User: My target is the secreted protein NIS1 from Diaporthales. How does the starting nanobody sit on it?

Target: MRASSVLTASASLFSLAHARIFGVGVPSTIKPGDTFDLIIEAQNYIQPVTDVAIAVGYSLGGAPAADGLGIFLTAFDLVDESNVPVNYNKSVTLPATAHTGAATFTASLTTLYGARYEPTLVPFSISFTIGNETSTAYVYDGL

Starting nanobody: QVQLQESGGGLVQAGGSLRLSCAASGNDLSHYAVGWYRQAPGKEREFVAAIFTNGITDYADSVKGRFTISRDNAKNTVYLQMNSLKPEDTAVYYCASGARRYWGQGTQVTVSS

The predicted pose of the binder on its target:
Amino acid sequence: MRASSVLTASASLFSLAHARIFGVGVPSTIKPGDTFDLIIEAQNYIQPVTDVAIAVGYSLGGAPAADGLGIFLTAFDLVDESNVPVNYNKSVTLPATAHTGAATFTASLTTLYGARYEPTLVPFSISFTIGNETSTAYVYDGL
Amino acid sequence: QVQLQESGGGLVQAGGSLRLSCAASGNDLSHYAVGWYRQAPGKEREFVAAIFTNGITDYADSVKGRFTISRDNAKNTVYLQMNSLKPEDTAVYYCASGARRYWGQGTQVTVSS
Repeated sequence: MRASSVLTASASLFSLAHARIFGVGVPSTIKPGDTFDLIIEAQNYIQPVTDVAIAVGYSLGGAPAADGLGIFLTAFDLVDESNVPVNYNKSVTLPATAHTGAATFTASLTTLYGARYEPTLVPFSISFTIGNETSTAYVYDGL
Repeated sequence: QVQLQESGGGLVQAGGSLRLSCAASGNDLSHYAVGWYRQAPGKEREFVAAIFTNGITDYADSVKGRFTISRDNAKNTVYLQMNSLKPEDTAVYYCASGARRYWGQGTQVTVSS
């Protein structure tokens, strides 16, 4: 299986690729109590990146106070998923007690850029609706 | 309806400067990340610079130290200051938001040697 060996070596080279998180997405409408996928959009980047964690929350109406997350939902350790230029998902549950209406989903990504490991807080903010059904349509913030 | 409009492109000699503007209507850019991209003839569109809502910026290595992205929230406008321009900076420049769901029509930058 010489072709498999070449593909294995090519896959190993992909594991050395660098990637950065450029965006996040959530369903445009989310039902209280539902578990939904947070889409994390990653693309090639020429410097190494250590994505440490992403913390997520929401607020009713507009965005929360500056640098705030509103009502905390959850957080994820991302270290093992860093530098992979493929979109991936994290499961998030909206509390069953969430009130319906216009809302804002917020995220704070803690990341270390480049060989200096420059610690950076990257914010994302997405308007969505808390409603009767979780949509298949998504809304995004990012580059 | 979100609409983005680039302006400020033109012809400039190598070593010169231009300032591009990205004005928005239909959304408030102060609440979203904004990116600049460029596309040279026959090439893929490539990332140039970004600004996040907290003021953090990022740059492609090819433009780092020469280009500066900034935001004027009162004018709902994002700028790209381009200094020390090179012929390889020749491209159509686009601004984008919504994780590349909304794009302007582009502005041509041509750098002569």

Advisor: All three binding loops meet the target's strands. In CDR1, Tyr32 rests against target Asp141, and the Ala33 backbone hydrogen-bonds to it. In CDR2, Ala50 touches target Leu143, Phe52 covers target Val122, Pro123 and Leu143, and Asp58 forms a salt bridge with target Arg20. In CDR3, Ala99 pairs backbones with target Gly142, Arg100 hydrogen-bonds to target Gln43 and Leu143, and Arg101 forms a salt bridge with target Glu41.

Numbering runs sequentially along each chain, without an antibody scheme. All structures and outcomes here are computed predictions, not measurements.

User: What does changing Ala33 to Ser do?

Advisor: It is expected to hurt. Alanine lies against target Gly142, while the serine variant has no reliable placement. A hydroxyl may be unwelcome in this close fit, but that is an inference. Ala33 stays.

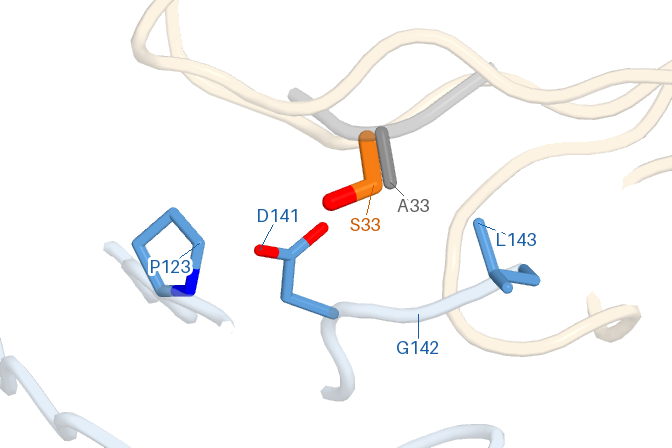
Ala33 to Ser, with the old side chain gray, the new one orange, and target Pro123, Asp141, Gly142 and Leu143 blue. Only one of the repeated predictions is pictured each time, with dashes for its possible hydrogen bonds; the discussion ignores those that don't recur across predictions.

User: And Ala99 to Met?

Advisor: This is also expected to hurt. Alanine sits close to target Gly142, and with the longer methionine the complex is too uncertain to read contacts from. The starting design remains the best design so far.

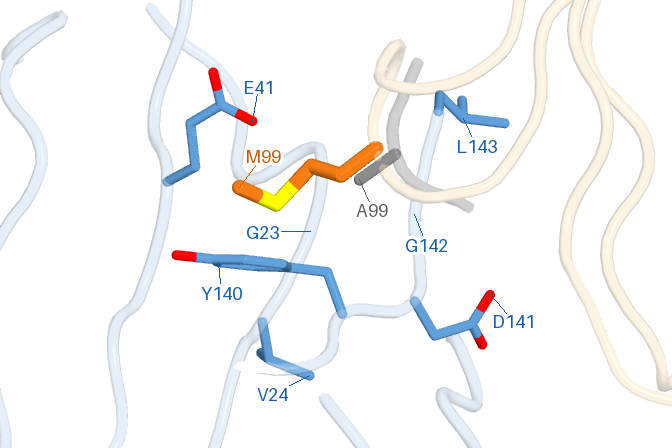
Ala99 to Met, near target Gly23, Glu41, Tyr140 and Gly142.

User: What about Phe52 to Tyr together with Thr53 to Ser?

Advisor: The pair is expected to help greatly, and both changes carry forward. Tyrosine keeps the ring over target Val122, Pro123 and Leu143, and its hydroxyl adds a hydrogen bond to target Arg20. Residue 53 only grazes target Pro123 either way. The new bond is a plausible reason, though this step doesn't separate the changes.

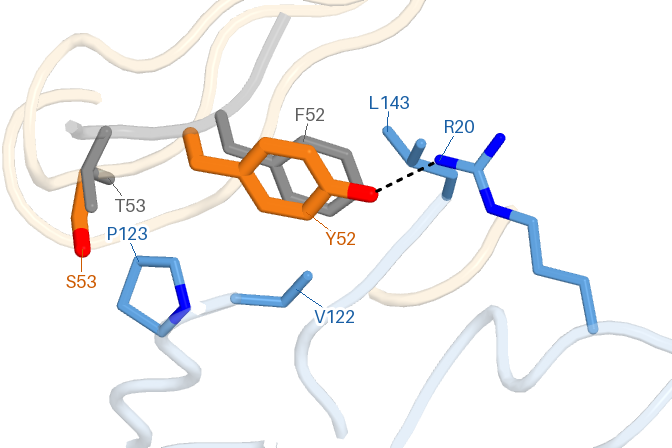
Phe52 to Tyr and Thr53 to Ser, with target Arg20, Val122, Pro123 and Leu143.

User: From there, Ala99 to Gly?

Advisor: That is expected to hurt badly, so alanine stays. The backbone hydrogen bond to target Gly142 survives, but the snug contact with that residue goes. Removing the methyl group probably leaves a gap and may loosen the loop.

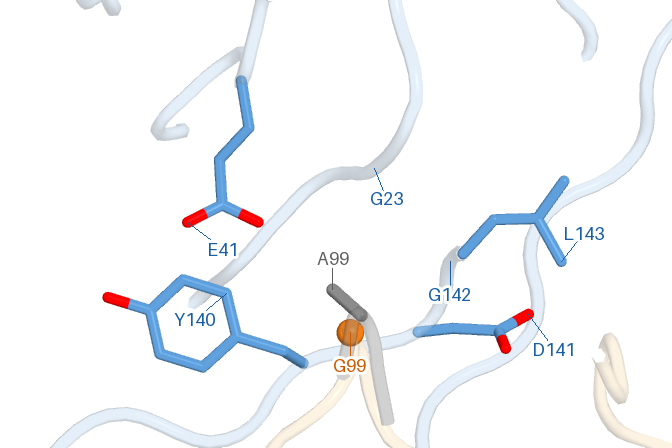
Ala99 to Gly, beside target Glu41, Gly142 and Leu143.

User: How does Ala50 to Val fare?

Advisor: It is expected to hurt a great deal and is dropped. Valine still touches target Leu143, while binder Phe47 gains contact with that leucine and binder Ala33 loses it. The branched side chain may shift how the leucine is seated.

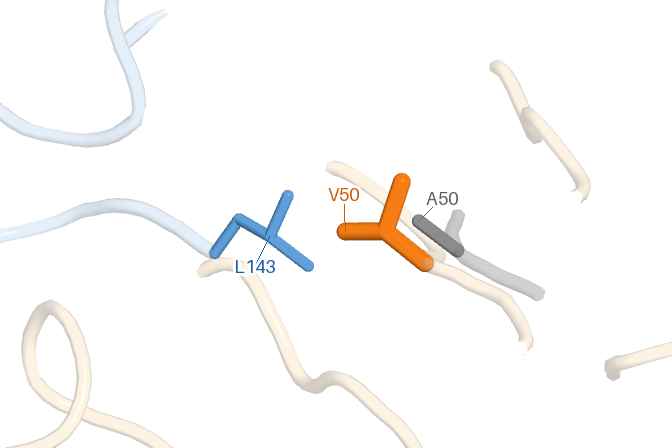
Ala50 to Val, with target Leu143.

User: And Asp58 to Glu?

Advisor: This change is expected to help, and it joins the best design so far. Both acids form the salt bridge with target Arg20, and binder Ala33 loses contact with target Leu143, so the contacts show no obvious gain. Glutamate's extra reach may let the charges meet more comfortably.

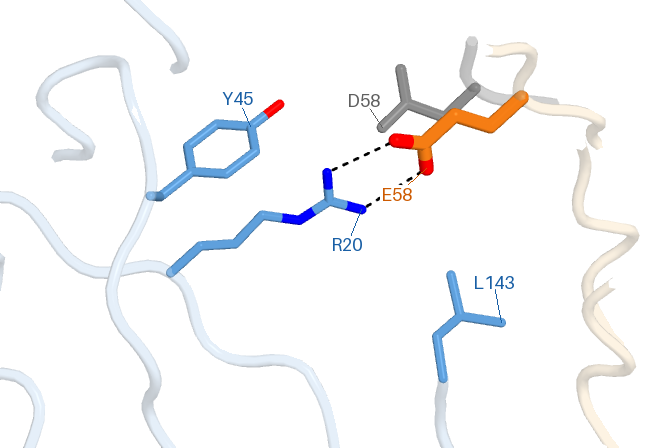
Asp58 to Glu, with target Arg20, Tyr45 and Leu143.

User: What happens with Asn54 to Leu plus Glu58 to Tyr?

Advisor: Together they are expected to hurt severely, and neither is kept. Leucine retains asparagine's contact with target Pro123 and adds target Ala66. Tyr58 leans on target Thr120, giving up the salt bridge to target Arg20, and binder Tyr52 loses its hydrogen bond to that arginine too. Losing these partners is the likely cost, although Leu54 may share the blame.

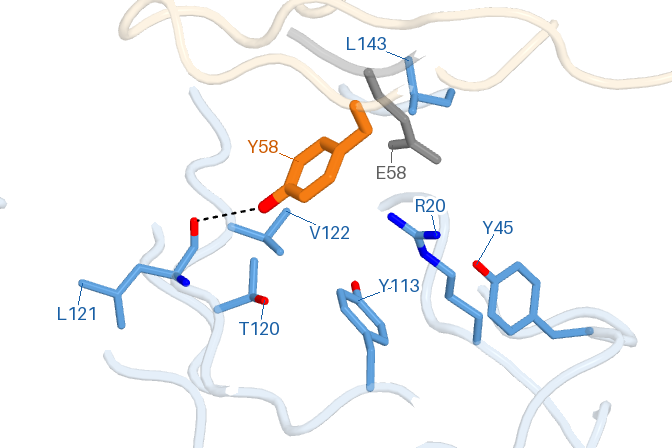
Glu58 to Tyr, with target Arg20, Tyr113 and Thr120.

User: And Tyr32 to Asn with Ala99 to Phe?

Advisor: This step is expected to hurt heavily and is set aside. In the best design so far, Tyr32 lies against target Ile126 and Asp141 and hydrogen-bonds to the backbone of target Ser127, while Ala99 hugs target Gly142. The variant cannot be placed with confidence. The lost ring at 32, the added bulk at 99, or both could be responsible.

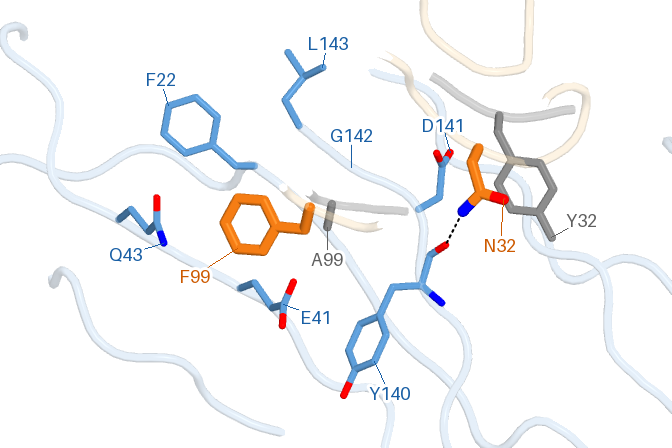
Ala99 to Phe and Tyr32 to Asn, with target Phe22, Glu41, Asp141 and Gly142.

User: What about Ile56 to Arg?

Advisor: Arginine is expected to help and is kept. Isoleucine only skims target Leu121, and arginine brushes target Tyr113, Thr120 and Leu121. Such light contacts don't explain the gain.

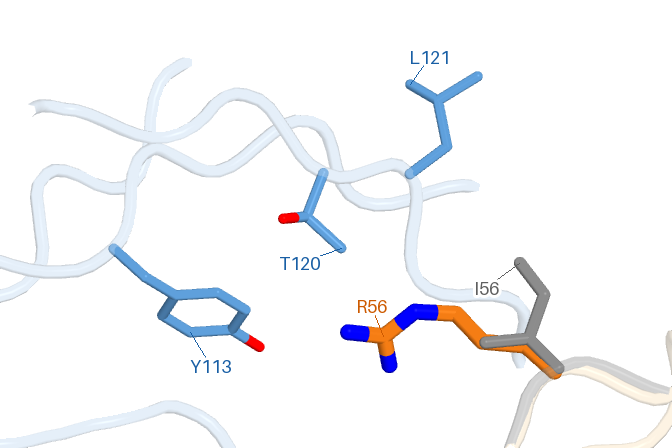
Ile56 to Arg, near target Tyr113, Thr120 and Leu121.

User: And His31 to Leu?

Advisor: It too is expected to help, and it carries forward. Histidine touches target Gly62 and Ala63, whereas leucine settles against target Ala63 and Ser125, keeping the backbone hydrogen bond to that serine. Binder Ala33 also regains contact with target Leu143. A flexible, nonpolar side chain may fit these small residues better than a polar ring.

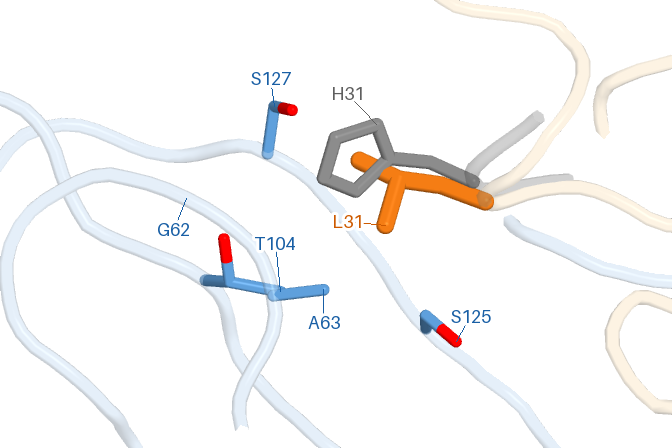
His31 to Leu, with target Gly62, Ala63 and Ser125.

User: What does Tyr32 to Phe do?

Advisor: The change is expected to hurt, so tyrosine stays. The ring still meets target Ile126 and Asp141, and now Ser125, but the hydrogen bond to the backbone of target Ser127 disappears. This suggests that the hydroxyl is worth more than the added contact.

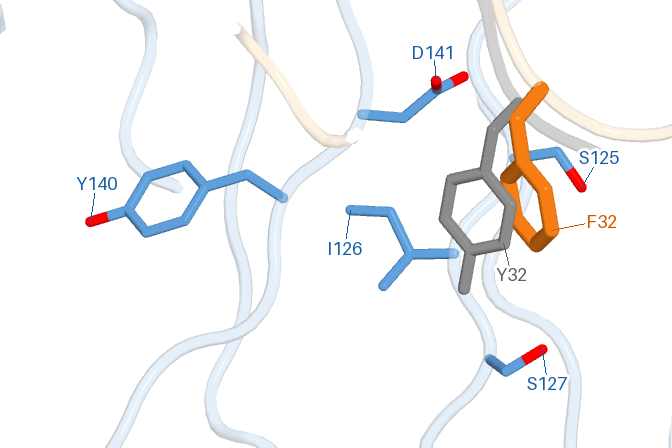
Tyr32 to Phe, with target Ser125, Ile126, Ser127 and Asp141.

User: How about Arg101 to Val?

Advisor: Valine is expected to hurt sharply and is not kept. Arginine pairs with target Glu41 and lies along target Tyr140, while valine makes no lasting contact. Binder Ala99 picks up target Tyr140, which apparently cannot make up for the lost charge and reach.

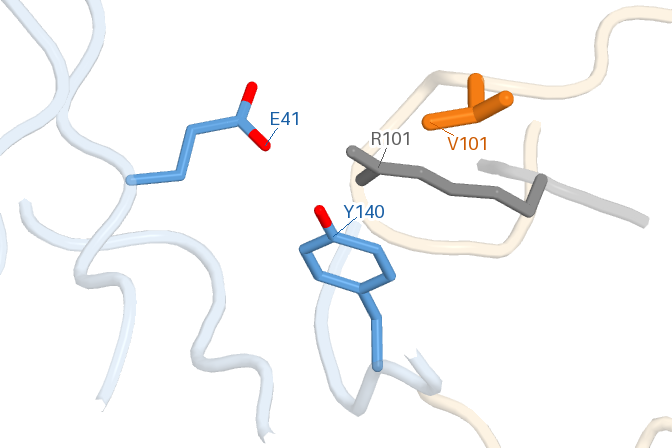
Arg101 to Val, with target Glu41 and Tyr140.

User: And Ala99 to Met combined with Arg100 to Tyr?

Advisor: The combination is expected to hurt greatly, and both are dropped. Methionine keeps the backbone bond to target Gly142 and spreads onto target Phe22, Gly23, Glu41, Tyr140 and Leu143. Tyr100 still touches target Leu143 but loses arginine's hydrogen bonds to that residue's backbone and to target Gln43. Those bonds may matter, but methionine was unfavorable alone in an earlier design, so the cost can't be pinned on Tyr100.

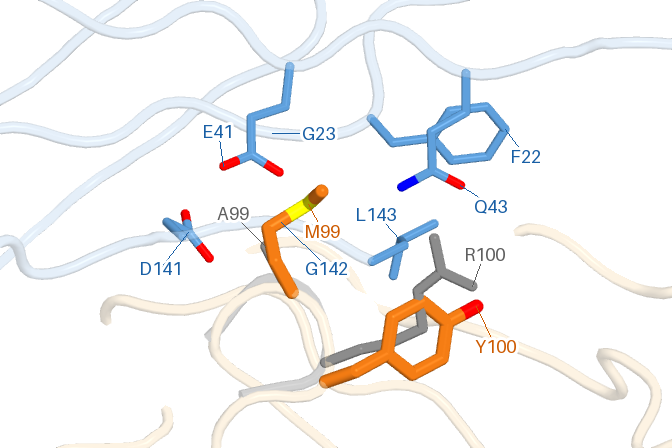
Ala99 to Met and Arg100 to Tyr, with target Phe22, Glu41, Gln43, Gly142 and Leu143.

User: What about Tyr52 to Lys?

Advisor: That is expected to hurt a lot, so Tyr52 remains. The variant has no dependable placement. Presumably lysine is a poor substitute for a ring over target Val122, Pro123 and Leu143, and its positive charge may repel target Arg20.

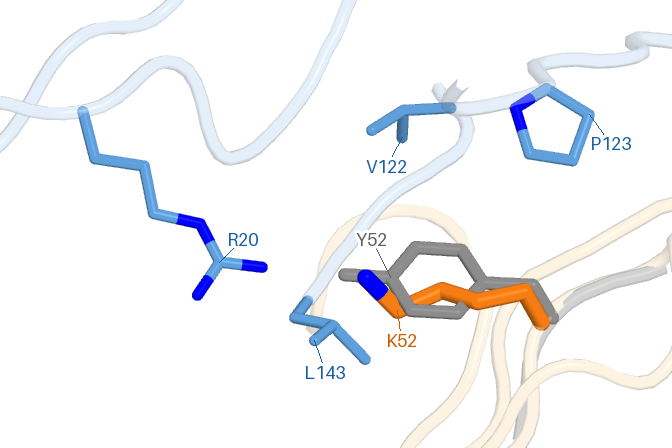
Tyr52 to Lys, laid onto the earlier design's pose, with target Arg20, Val122, Pro123 and Leu143.

User: And Ala99 to Thr?

Advisor: It is expected to make little difference, and alanine stays. Threonine keeps the backbone bond to target Gly142, hydrogen-bonds to target Glu41 and reaches target Leu143. The cost of burying a polar group may cancel those gains.

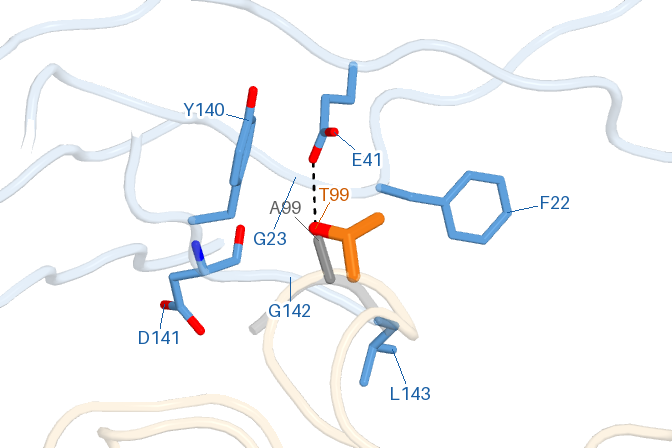
Ala99 to Thr, with target Glu41, Gly142 and Leu143.

User: What does Ser53 to Asn do?

Advisor: The expected effect is about neutral, so serine stays. Serine only grazes target Pro123 and Ser125, and asparagine rests more fully on the proline. Meanwhile binder Arg100 loses its hydrogen bond to the backbone of target Leu143, perhaps an even trade.

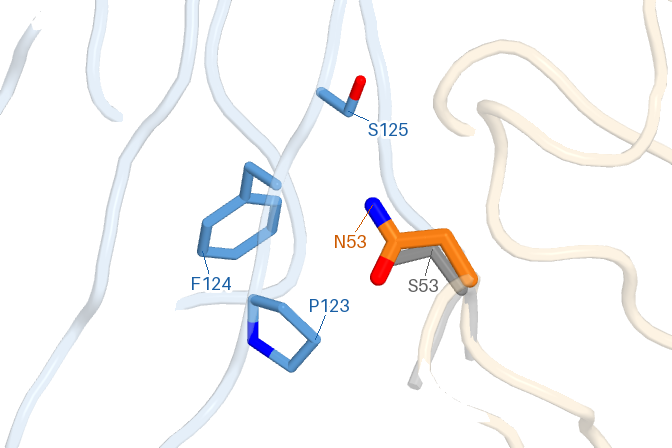
Ser53 to Asn, with target Pro123, Phe124 and Ser125.

User: Which design comes out best, and what does this target want?

Advisor: The best carries His31 to Leu, Phe52 to Tyr, Thr53 to Ser, Ile56 to Arg and Asp58 to Glu. It is predicted to be far better than the start, with a confidently modelled interface.

Final nanobody: QVQLQESGGGLVQAGGSLRLSCAASGNDLSLYAVGWYRQAPGKEREFVAAIYSNGRTEYADSVKGRFTISRDNAKNTVYLQMNSLKPEDTAVYYCASGARRYWGQGTQVTVSS

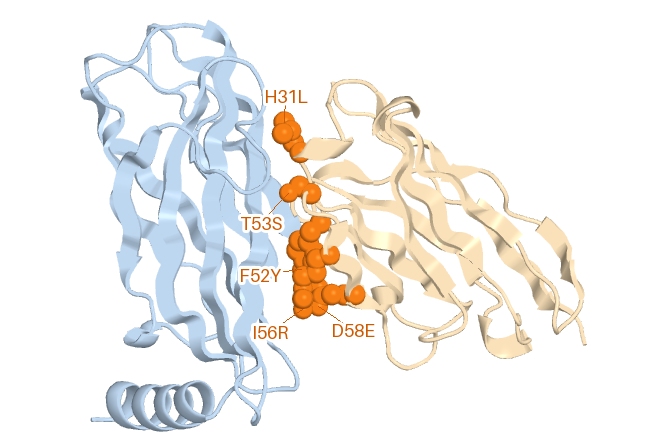
The whole final complex, with the target pale blue, the binder pale orange and the side chains that differ from the start as orange spheres.

The predictions favor small side chains facing target Gly142 and Leu143: alanine at binder positions 33, 50 and 99, with threonine tolerated at 99. Around them, they favor polar partners for the target's charges: Tyr52 and Glu58 for target Arg20, and Arg101 for target Glu41. Binder Tyr52 also covers the target's nonpolar Val122, Pro123 and Leu143, while binder Tyr32 offers a hydroxyl to the backbone of target Ser127. Binder Arg100 bonds to target Gln43 and Leu143, though no step tests it alone. At the binder's edges, leucine is favored at 31 and arginine at 56, and 53 accepts serine or asparagine.

The predictions argue against serine at 33, valine at 50, and glycine or bulky residues at 99, and against giving up either tyrosine's hydrogen bond or either salt bridge, even in exchange for new contacts nearby.